# Reshaping an antibody against a bacterial monooxygenase

An arginine stood on one of the target's helices, offering a binder both a charged tip to pair with and a long stalk to lean on. The target was a bacterial antibiotic biosynthesis monooxygenase, and the binder was an antibody Fv. All structures and binding effects described here were computed, not measured.

Target sequence: MIALWVSVKIKPEKRAEFLEIIKHDAEHSVADEPGCFRFEVLEDSEEPNHFYFNEVYKDQDALAHHRTTPHFKLWADKNPELLAAPVGRTLANIEIAEHKH

Starting antibody: VH: EVQLQQSGAELVKPGASVKLSCKASGYTFTYYEMHWVKQRPGRGLEWIGRIDPSDGDTKYNLKFKSKATLTVDKPSSTAYMQLSSLTSEDSAVYYCARVELPGFWDIDYWGQGTTLTVSS VL: QAVVTQESALTTSPGETVTLTCRSSTGDVKGFHYVNWVQEKPRHLFTGLIGGTNNRLPGVPARFSGSLIGNKAALTITGAQTEDEAIYFCALVLKDLTVFGGGTKLTVL

Here is the predicted structure of the unmutated complex.
């Protein structure tokens, strides 16, 4: 399994539109993609409108498939209007997967 | 291993058309865009256009919109570029390049290039 | 003329830090421009180095980094090596358009 961590900074006036779009992306990713196991949207505890996406996929092919989906393409089409700064990303292999529900 | 294998060199006459190919292997062809790029000596790289293999959707640099036509054949994982009404200005090396779909647009793998010579 | 401008040539030495820049003729390079850096070695060998302005692509040596400096995109090679002698292209990737720079020839002596 692989994890994709994304860091986004959102224009304050675009916050509501962003949350609507990324909620749609996250919900459909988990619901409609067999290879997407997690899509969490987190906000930095100190910096308003700085968000992180914690995305987990079966493998690189599942992540590539995610990017073909209508819910991802909506986010991709809109994000230039929403972003205040460059998108950051980190891709990692999950070596230890301990968590409580 | 990801590979983009392009067709061999072409020598053609002005006014003709040519169809260049780019065969992809080592990944799921329909999950990535295929982009086409022109290189002439001393002129850097010019983006021609791209195609989404999943649905055949295309976008073109306006400079090339009447010159180039991009297509794919899904069963063979092959992208094609047809160049029409060839002139000496079309003499160049042409590359296909794989681009990660919307979000990051990483240009990660390139074909070896196809040399086109248009000569009278 | 060029929409995207790069230094035509730079010279460095092994072990030195060198920075290549990429500027749009129509304005500042911003985070919304997904900047790519691509290396061309002899016999038309192209390799992607940086995507998304500052994200090193898989398998790319850690000495390569991308950033924004002022109104330009930058590729920094920290501790240049002789095998880094190549032509480096930047590309501004927009929703429906990609624009390449003219390329920078880096010589490592």
């Amino acid at each position: 399994m692989i994890a994709l961590w994304v860091s986004v900074k959102i224009k304050p006036e675009k916050r509501a539109e962003f949350l609507e779009i990324i909620k749609h992306d996250a919900e459909h990713s988990v619901a409609d993609e067999p290879g997407c196991f997690r899509f969490e949207v987190l906000e930095d505890s100190e910096e308003p409108n700085h968000f992180y996406f914690n995305e987990v996929y079966k493998d690189q092919d599942a992540l590539a498939h995610h990017r073909t989906t209508p819910h991802f393409k909506l986010w991709a089409d809109k994000n230039p209007e929403l972003l205040a700064a460059p998108v950051g990303r980190t891709l990692a292999n999950i070596e230890i997967a301990e968590h409580k529900h | 291993e990801v590979q983009l294998q392009q067709s061999g060199a072409e020598l053609v006459k002005p006014g003709a058309s040519v169809k260049l190919s780019c065969k992809a292997s080592g990944y799921t062809f329909t999950y990535y865009e295929m982009h086409w790029v022109k290189q002439r000596p001393g002129r850097g790289l010019e983006w021609i256009g791209r195609i989404d293999p999943s649905d055949g959707d295309t976008k073109y640099n306006l400079k090339f919109k009447s010159k180039a036509t991009l297509t794919v054949d899904k069963p063979s994982s092959t992208a094609y570029m047809q160049l029409s009404s060839l002139t000496s200005e079309d003499s160049a090396v042409y590359y296909c390049a794989r681009v990660e779909l919307p979000g990051f647009w990483d240009i990660d793998y390139w074909g070896q290039g196809t040399t086109l010579t248009v000569s009278s | 003329q060029a929409v995207v401008t790069q230094e035509s040539a730079l010279t460095t030495s092994p072990g030195e830090t060198v920075t290549l820049t990429c500027r749009s003729s129509t304005g500042d390079v911003k985070g919304f421009h997904y900047v790519n850096w691509v290396q061309e070695k002899p016999r038309h060998l192209f390799t992607g180095l940086i995507g998304g302005t500052n994200n090193r692509l898989p398998g790319v040596p850690a000495r390569f980094s991308g950033s924004l400096i002022g109104n330009k995109a930058a590729l920094t090679i920290t501790g240049a090596q002789t095998e880094d002698e190549a032509i480096y292209f930047c590309a501004l990737v927009l929703k429906d358009l990609t624009v390449f720079g003219g390329g920078t020839k880096l010589t490592v002596l």

The prefixes H: and L: mark the antibody's heavy and light chains, each numbered sequentially, and target residues carry no prefix. Each mutant was made from, and compared with, the best design so far, called the template.

At the start, H:Glu100 formed a salt bridge with that arginine, Arg67, while H:Leu101 and H:Phe104 rested against it. H:Asp52 paired with Lys73 and H:Asp106 with Arg89, and L:Tyr34 hydrogen-bonded to Asn79.

## H:L101Y, L:F32I and L:K95R

Consider H:L101Y, L:F32I and L:K95R, which together improved predicted binding. In CDR-H3, H:Leu101 had lain against Arg67 and Thr68. The tyrosine packed against Arg67 and Lys73 and added a hydrogen bond to the Arg67 backbone, which a leucine side chain cannot make.

In CDR-L3, L:Lys95 had only grazed Asp77, whereas arginine formed a salt bridge with it, despite lying near the positive Lys73. L:32 made no steady contact in either form. The antibody also shifted, pairing H:Asp55 with Lys73, so no single replacement could be credited. This mutant became the template.

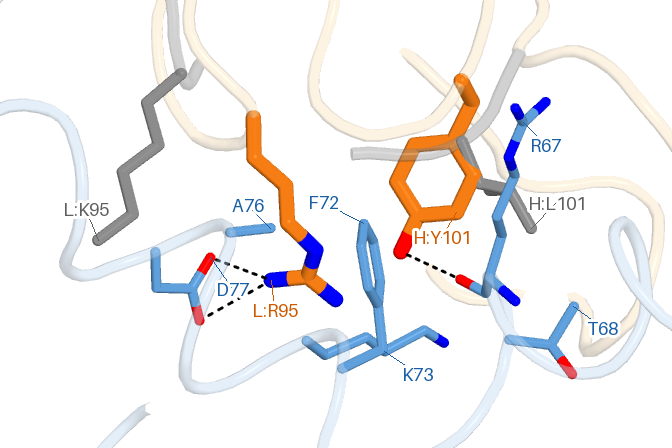
H:L101Y and L:K95R near Arg67, Lys73 and Asp77, with old side chains gray, new ones orange and target residues blue. These views use one predicted model apiece and draw its polar contacts as dashes; only those that persist from model to model count as bonds in the text.

## H:Y101K, H:F104W and L:L94F

In this run, H:Y101K, H:F104W and L:L94F appeared to compromise predicted binding severely. Lysine lost the tyrosine's hydrogen bond and only brushed Arg67 and Thr68, perhaps because a positive charge suited this basic patch poorly. L:Phe94 gave up the leucine's contact with Pro80. The tryptophan reached beyond Arg89 to Leu4, Arg67 and Phe72, but broader contact did not rescue the shifted complex.

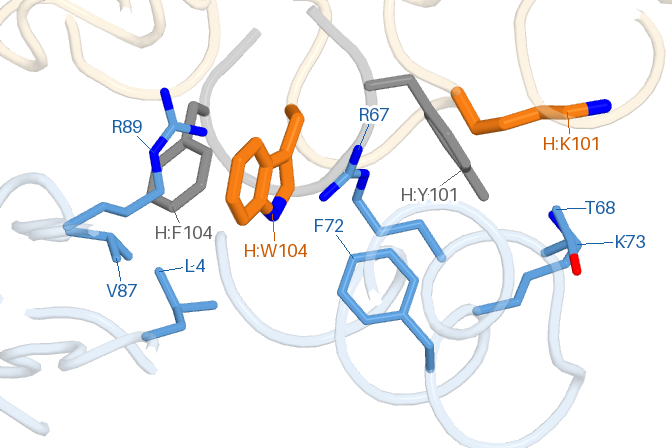
H:F104W and H:Y101K among Leu4, Arg67, Phe72 and Arg89.

## H:S54E, H:G103R and H:F104S

The antibody carrying H:S54E, H:G103R and H:F104S fell far below the template in predicted binding. It could not be placed reliably on the target, so its contacts were unknown. H:Ser54 had grazed Thr68, and H:Gly103 had made no steady contact. Removing the H:Phe104 ring from Arg89 while adding a positive charge next door may have been costly.

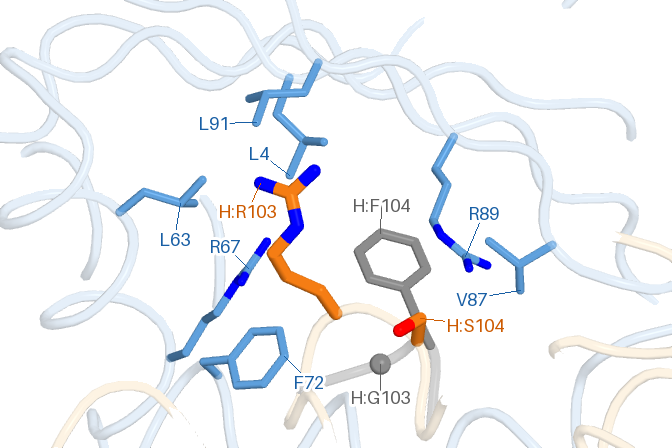
H:F104S and H:G103R near Arg67, Val87 and Arg89, with the mutant laid onto the template's pose.

## L:H33P, L:N55S and L:R95A

The short version for L:H33P, L:N55S and L:R95A: predicted binding was worse. In CDR-L1, L:His33 had covered Leu83, Ala85 and Pro86 of a target loop, and proline lost those contacts. Alanine could not keep the bridge to Asp77. The antibody moved and L:Ser55 gained a hydrogen bond to Arg89, which apparently did not offset the losses.

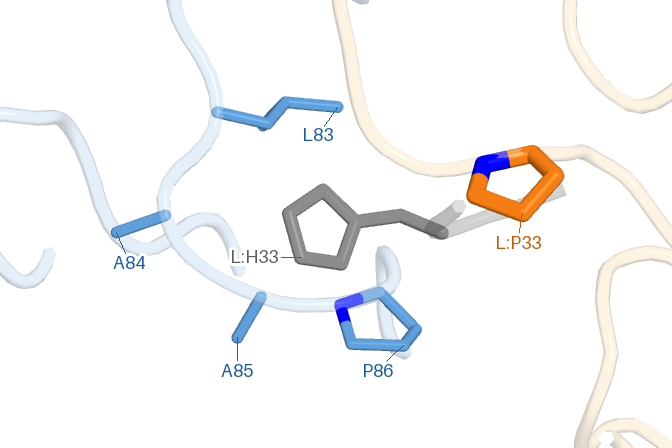
L:H33P beside Leu83, Ala84, Ala85 and Pro86.

## H:P102D, L:K30R and L:R95L

Take H:P102D, L:K30R and L:R95L, which greatly worsened predicted binding and left no dependable pose. H:Pro102 had nestled against Arg67 and Phe72, and L:Lys30 had paired with Glu81. Arginine preserved the charge at L:30, but leucine removed the partner of Asp77. Aspartate may also have loosened CDR-H3, since proline restrains a backbone.

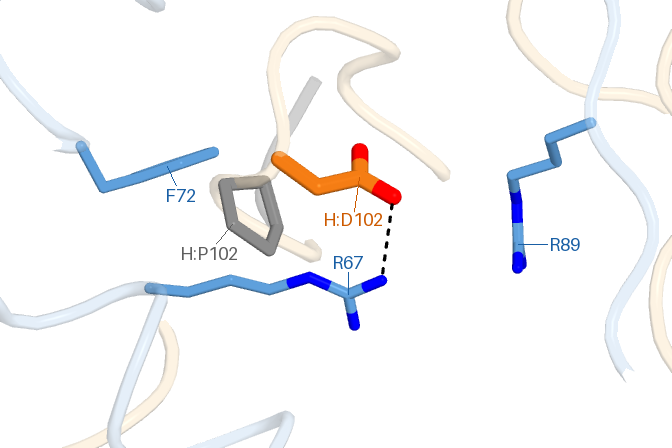
H:P102D near Arg67, Phe72 and Arg89.

## H:S54T and L:G52T

By the calculations, H:S54T and L:G52T appeared to boost binding. In CDR-H2, serine had only skimmed Thr68, whereas threonine packed against it and hydrogen-bonded to Arg67. Threonine keeps the hydroxyl and adds a methyl group, which plausibly improved the fit against the helix. L:52, in CDR-L2, just grazed Pro86 both before and after. The contacts thus pointed to H:Thr54, although it was never tested alone. Both replacements entered the template.

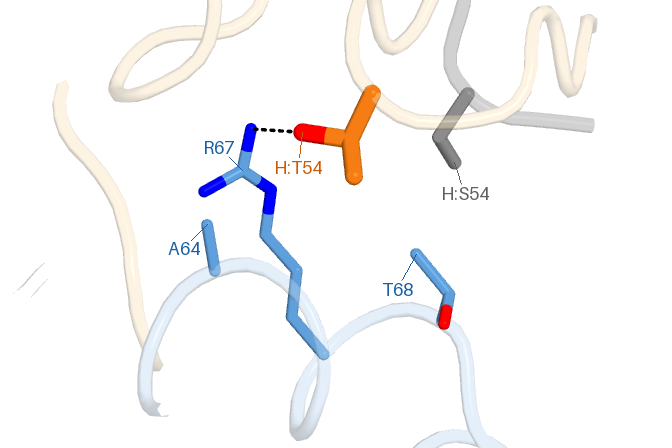
H:S54T beside Ala64, Arg67 and Thr68.

## L:Y34R and L:L94F

With L:Y34R and L:L94F, the antibody greatly underperformed the template in predicted binding, and its position was uncertain. L:Tyr34 had hydrogen-bonded to Asn79 and packed against Pro80 and Leu83, while L:Leu94 also touched Pro80. A flexible, charged arginine was probably a poor substitute for a ring on this largely nonpolar surface.

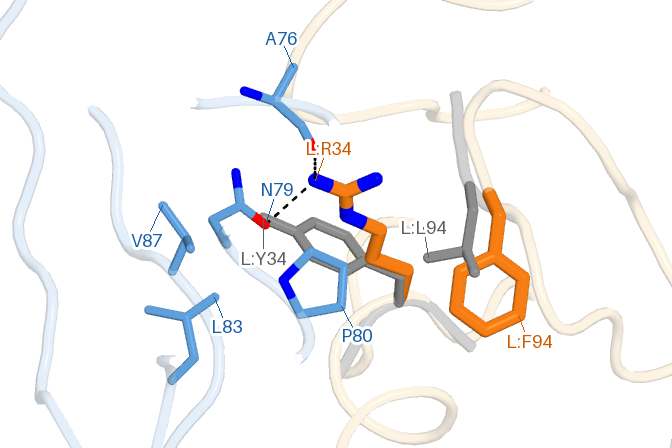
L:Y34R and L:L94F near Asn79, Pro80 and Leu83.

## H:D52T, H:D57N and L:Y34R

For H:D52T, H:D57N and L:Y34R, the prediction was much weaker binding, with no trustworthy pose. In the template, H:Asp52 paired with Arg67 and H:Asp57 with Lys73. Neutral side chains could form neither salt bridge, but the simultaneous loss of L:Tyr34 obscured how much that mattered.

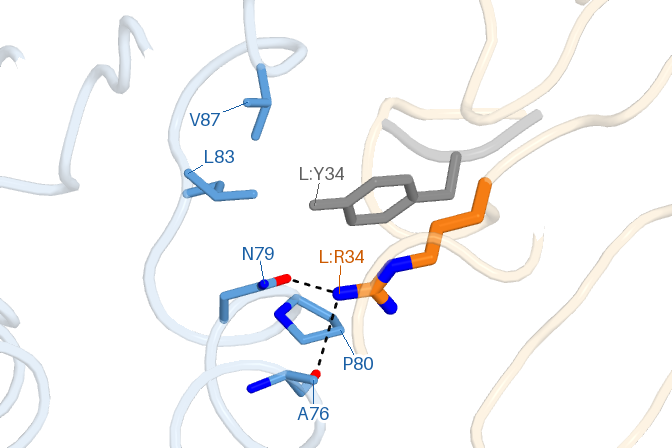
L:Y34R near Asn79, Pro80, Leu83 and Val87.

## L:Y34S and L:L94F

Consider L:Y34S and L:L94F, which sharply reduced predicted binding. Neither new residue held a steady contact, so their links to Asn79, Pro80 and Leu83 were gone. Serine offered a hydroxyl but presumably lacked the tyrosine's reach. The antibody also slid, taking H:Thr54 off Thr68.

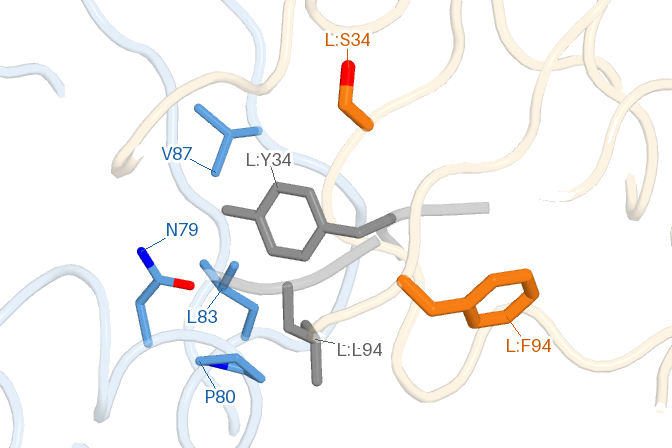
L:Y34S and L:L94F near Asn79, Pro80 and Leu83.

## H:Y31F and L:Y34F

In the models, H:Y31F and L:Y34F appeared to undermine binding badly, and no convincing pose emerged. H:Tyr31, in CDR-H1, had packed against Gln60 and hydrogen-bonded to Asp61, as L:Tyr34 had to Asn79. Each replacement kept the ring and removed only the hydroxyl, suggesting that at least one of those hydroxyls mattered.

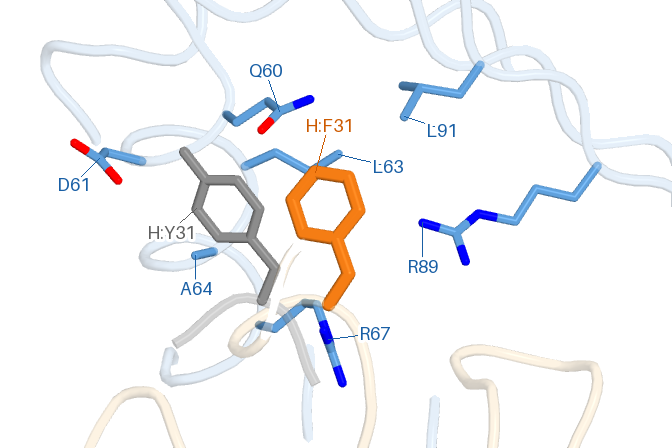
H:Y31F near Gln60, Asp61 and Ala64.

## H:T54H, H:Y101E and H:F104Q

The mutant bearing H:T54H, H:Y101E and H:F104Q trailed the template by far in predicted binding and had no reliable placement. It exchanged the compact threonine beside Thr68 for a bulkier side chain. It also removed the H:Tyr101 ring from Arg67 and Phe72, and the H:Phe104 ring from Val87 and Arg89. Glutamate might seem suited to a basic patch, but charge apparently could not make up for these combined losses.

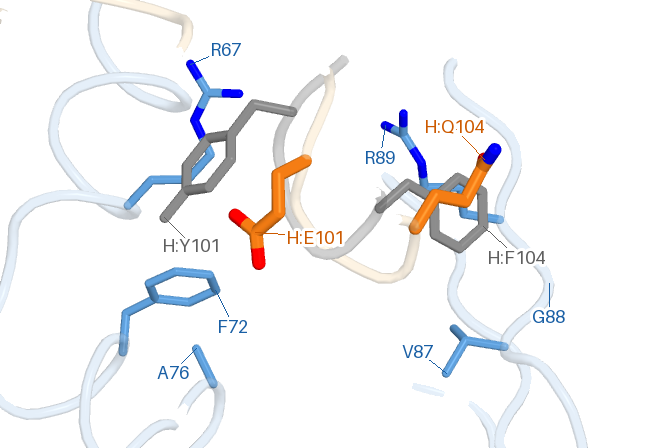
H:Y101E and H:F104Q near Arg67, Phe72, Val87 and Arg89.

## L:N54G and L:L94Q

In short, L:N54G and L:L94Q were expected to bind far worse, and the pose was unresolved. L:Asn54 had leaned on Pro86 and L:Leu94 on Pro80. Glycine has no side chain and glutamine is polar, so both may have covered these proline rings less well.

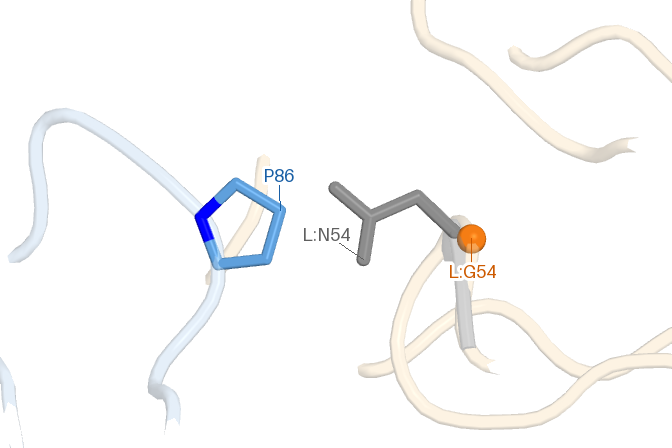
L:N54G beside Pro86, with the mutant laid onto the template's pose.

## H:D57Y, L:G31V and L:H33L

Take H:D57Y, L:G31V and L:H33L, which lowered predicted binding steeply. Tyrosine lost the salt bridge to Lys73, and valine lost the glycine's faint contact with Pro80. L:Leu33 still packed against Leu83, Ala85 and Pro86 but lacked the histidine's hydrogen bond to the Leu83 backbone. Nonpolar contact alone may not have satisfied this loop.

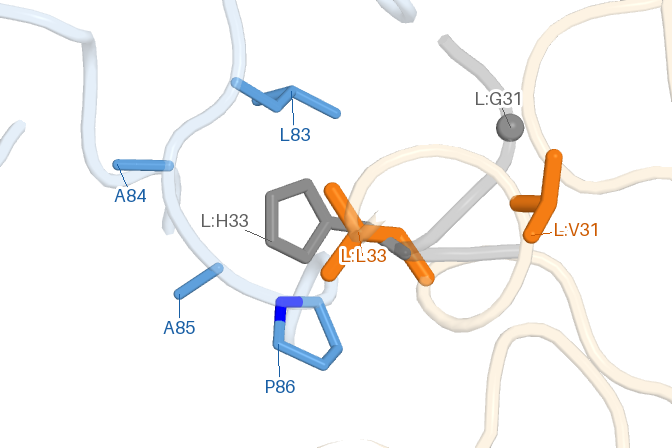
L:H33L and L:G31V beside the loop from Leu83 to Pro86.

## H:Y101L, L:K30T and L:H33R

As modelled, H:Y101L, L:K30T and L:H33R appeared to damage binding heavily. The restored leucine made no steady contact, and threonine lost the salt bridge to Glu81. L:Arg33 left the histidine's position on the loop and hydrogen-bonded to Asn79 and, backbone to backbone, to Val87. These bonds came in a shifted pose that separated H:Asp57 from Lys73.

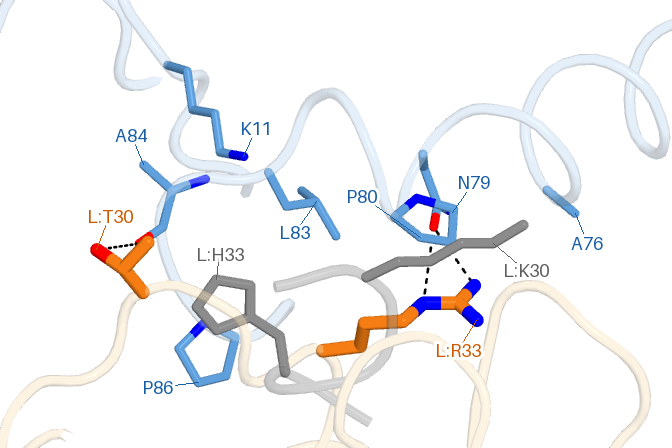
L:H33R and L:K30T near Lys11, Asn79, Pro80 and Ala84.

## H:E100D and L:Y34D

The antibody with H:E100D and L:Y34D underperformed the template in predicted binding. H:Glu100 had paired with Arg89, and the shorter aspartate did not, despite having the same charge. L:Asp34 lost Asn79, Pro80 and Leu83 and only skirted Pro86, Val87 and Arg89. The antibody also moved, so side-chain length was just one possible cause.

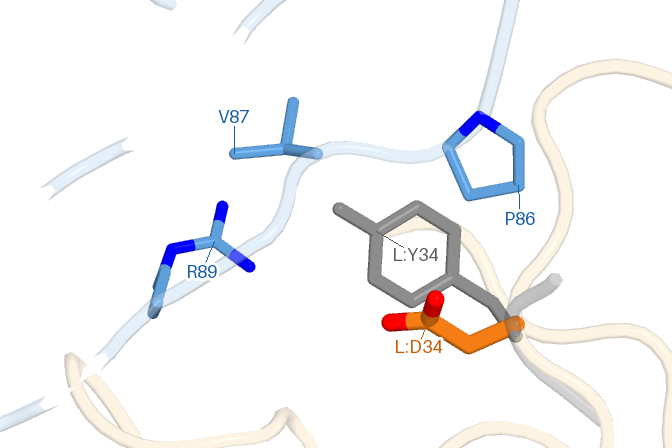
L:Y34D near Pro86, Val87 and Arg89, with the template laid onto the mutant's pose.

## The best design and what the predictions favored

The best design carried H:S54T, H:L101Y, L:F32I, L:G52T and L:K95R. It was predicted to bind far better than the starting antibody, with a confidently modelled interface.

Final antibody: VH: EVQLQQSGAELVKPGASVKLSCKASGYTFTYYEMHWVKQRPGRGLEWIGRIDPTDGDTKYNLKFKSKATLTVDKPSSTAYMQLSSLTSEDSAVYYCARVEYPGFWDIDYWGQGTTLTVSS VL: QAVVTQESALTTSPGETVTLTCRSSTGDVKGIHYVNWVQEKPRHLFTGLIGTTNNRLPGVPARFSGSLIGNKAALTITGAQTEDEAIYFCALVLRDLTVFGGGTKLTVL

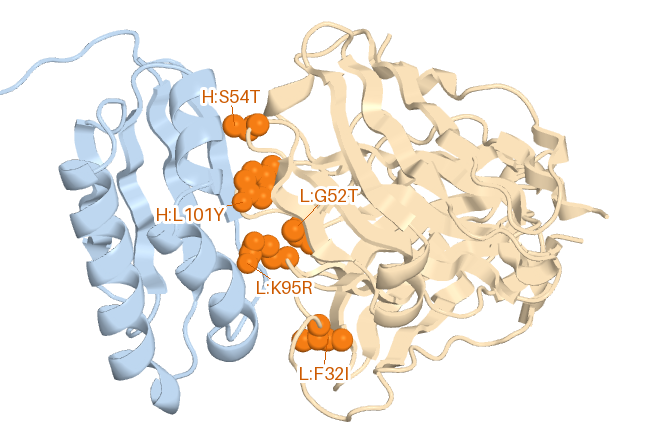
The final complex, with the target pale blue, the antibody pale orange and side chains differing from the start as orange spheres.

Since replacements always came in groups, preferences at single positions remained inferences. Around Arg67, Lys73 and Arg89, the predictions favored acidic partners at H:52, H:55, H:57 and H:100, a small hydroxyl-bearing threonine at H:54, tyrosine at H:101 and phenylalanine at H:104. The target's Glu81 and Asp77 suited positive side chains, L:Lys30 and L:Arg95.

From Asn79 to Pro86, the favored residues were L:Tyr34 and L:His33, rings that both packed and hydrogen-bonded, with L:Leu94 against Pro80. H:Tyr31 played the same double role at Asp61. The changes to avoid, by these predictions, were removing those rings or their polar groups, neutralizing salt-bridge partners, and putting bulkier or polar residues at L:94.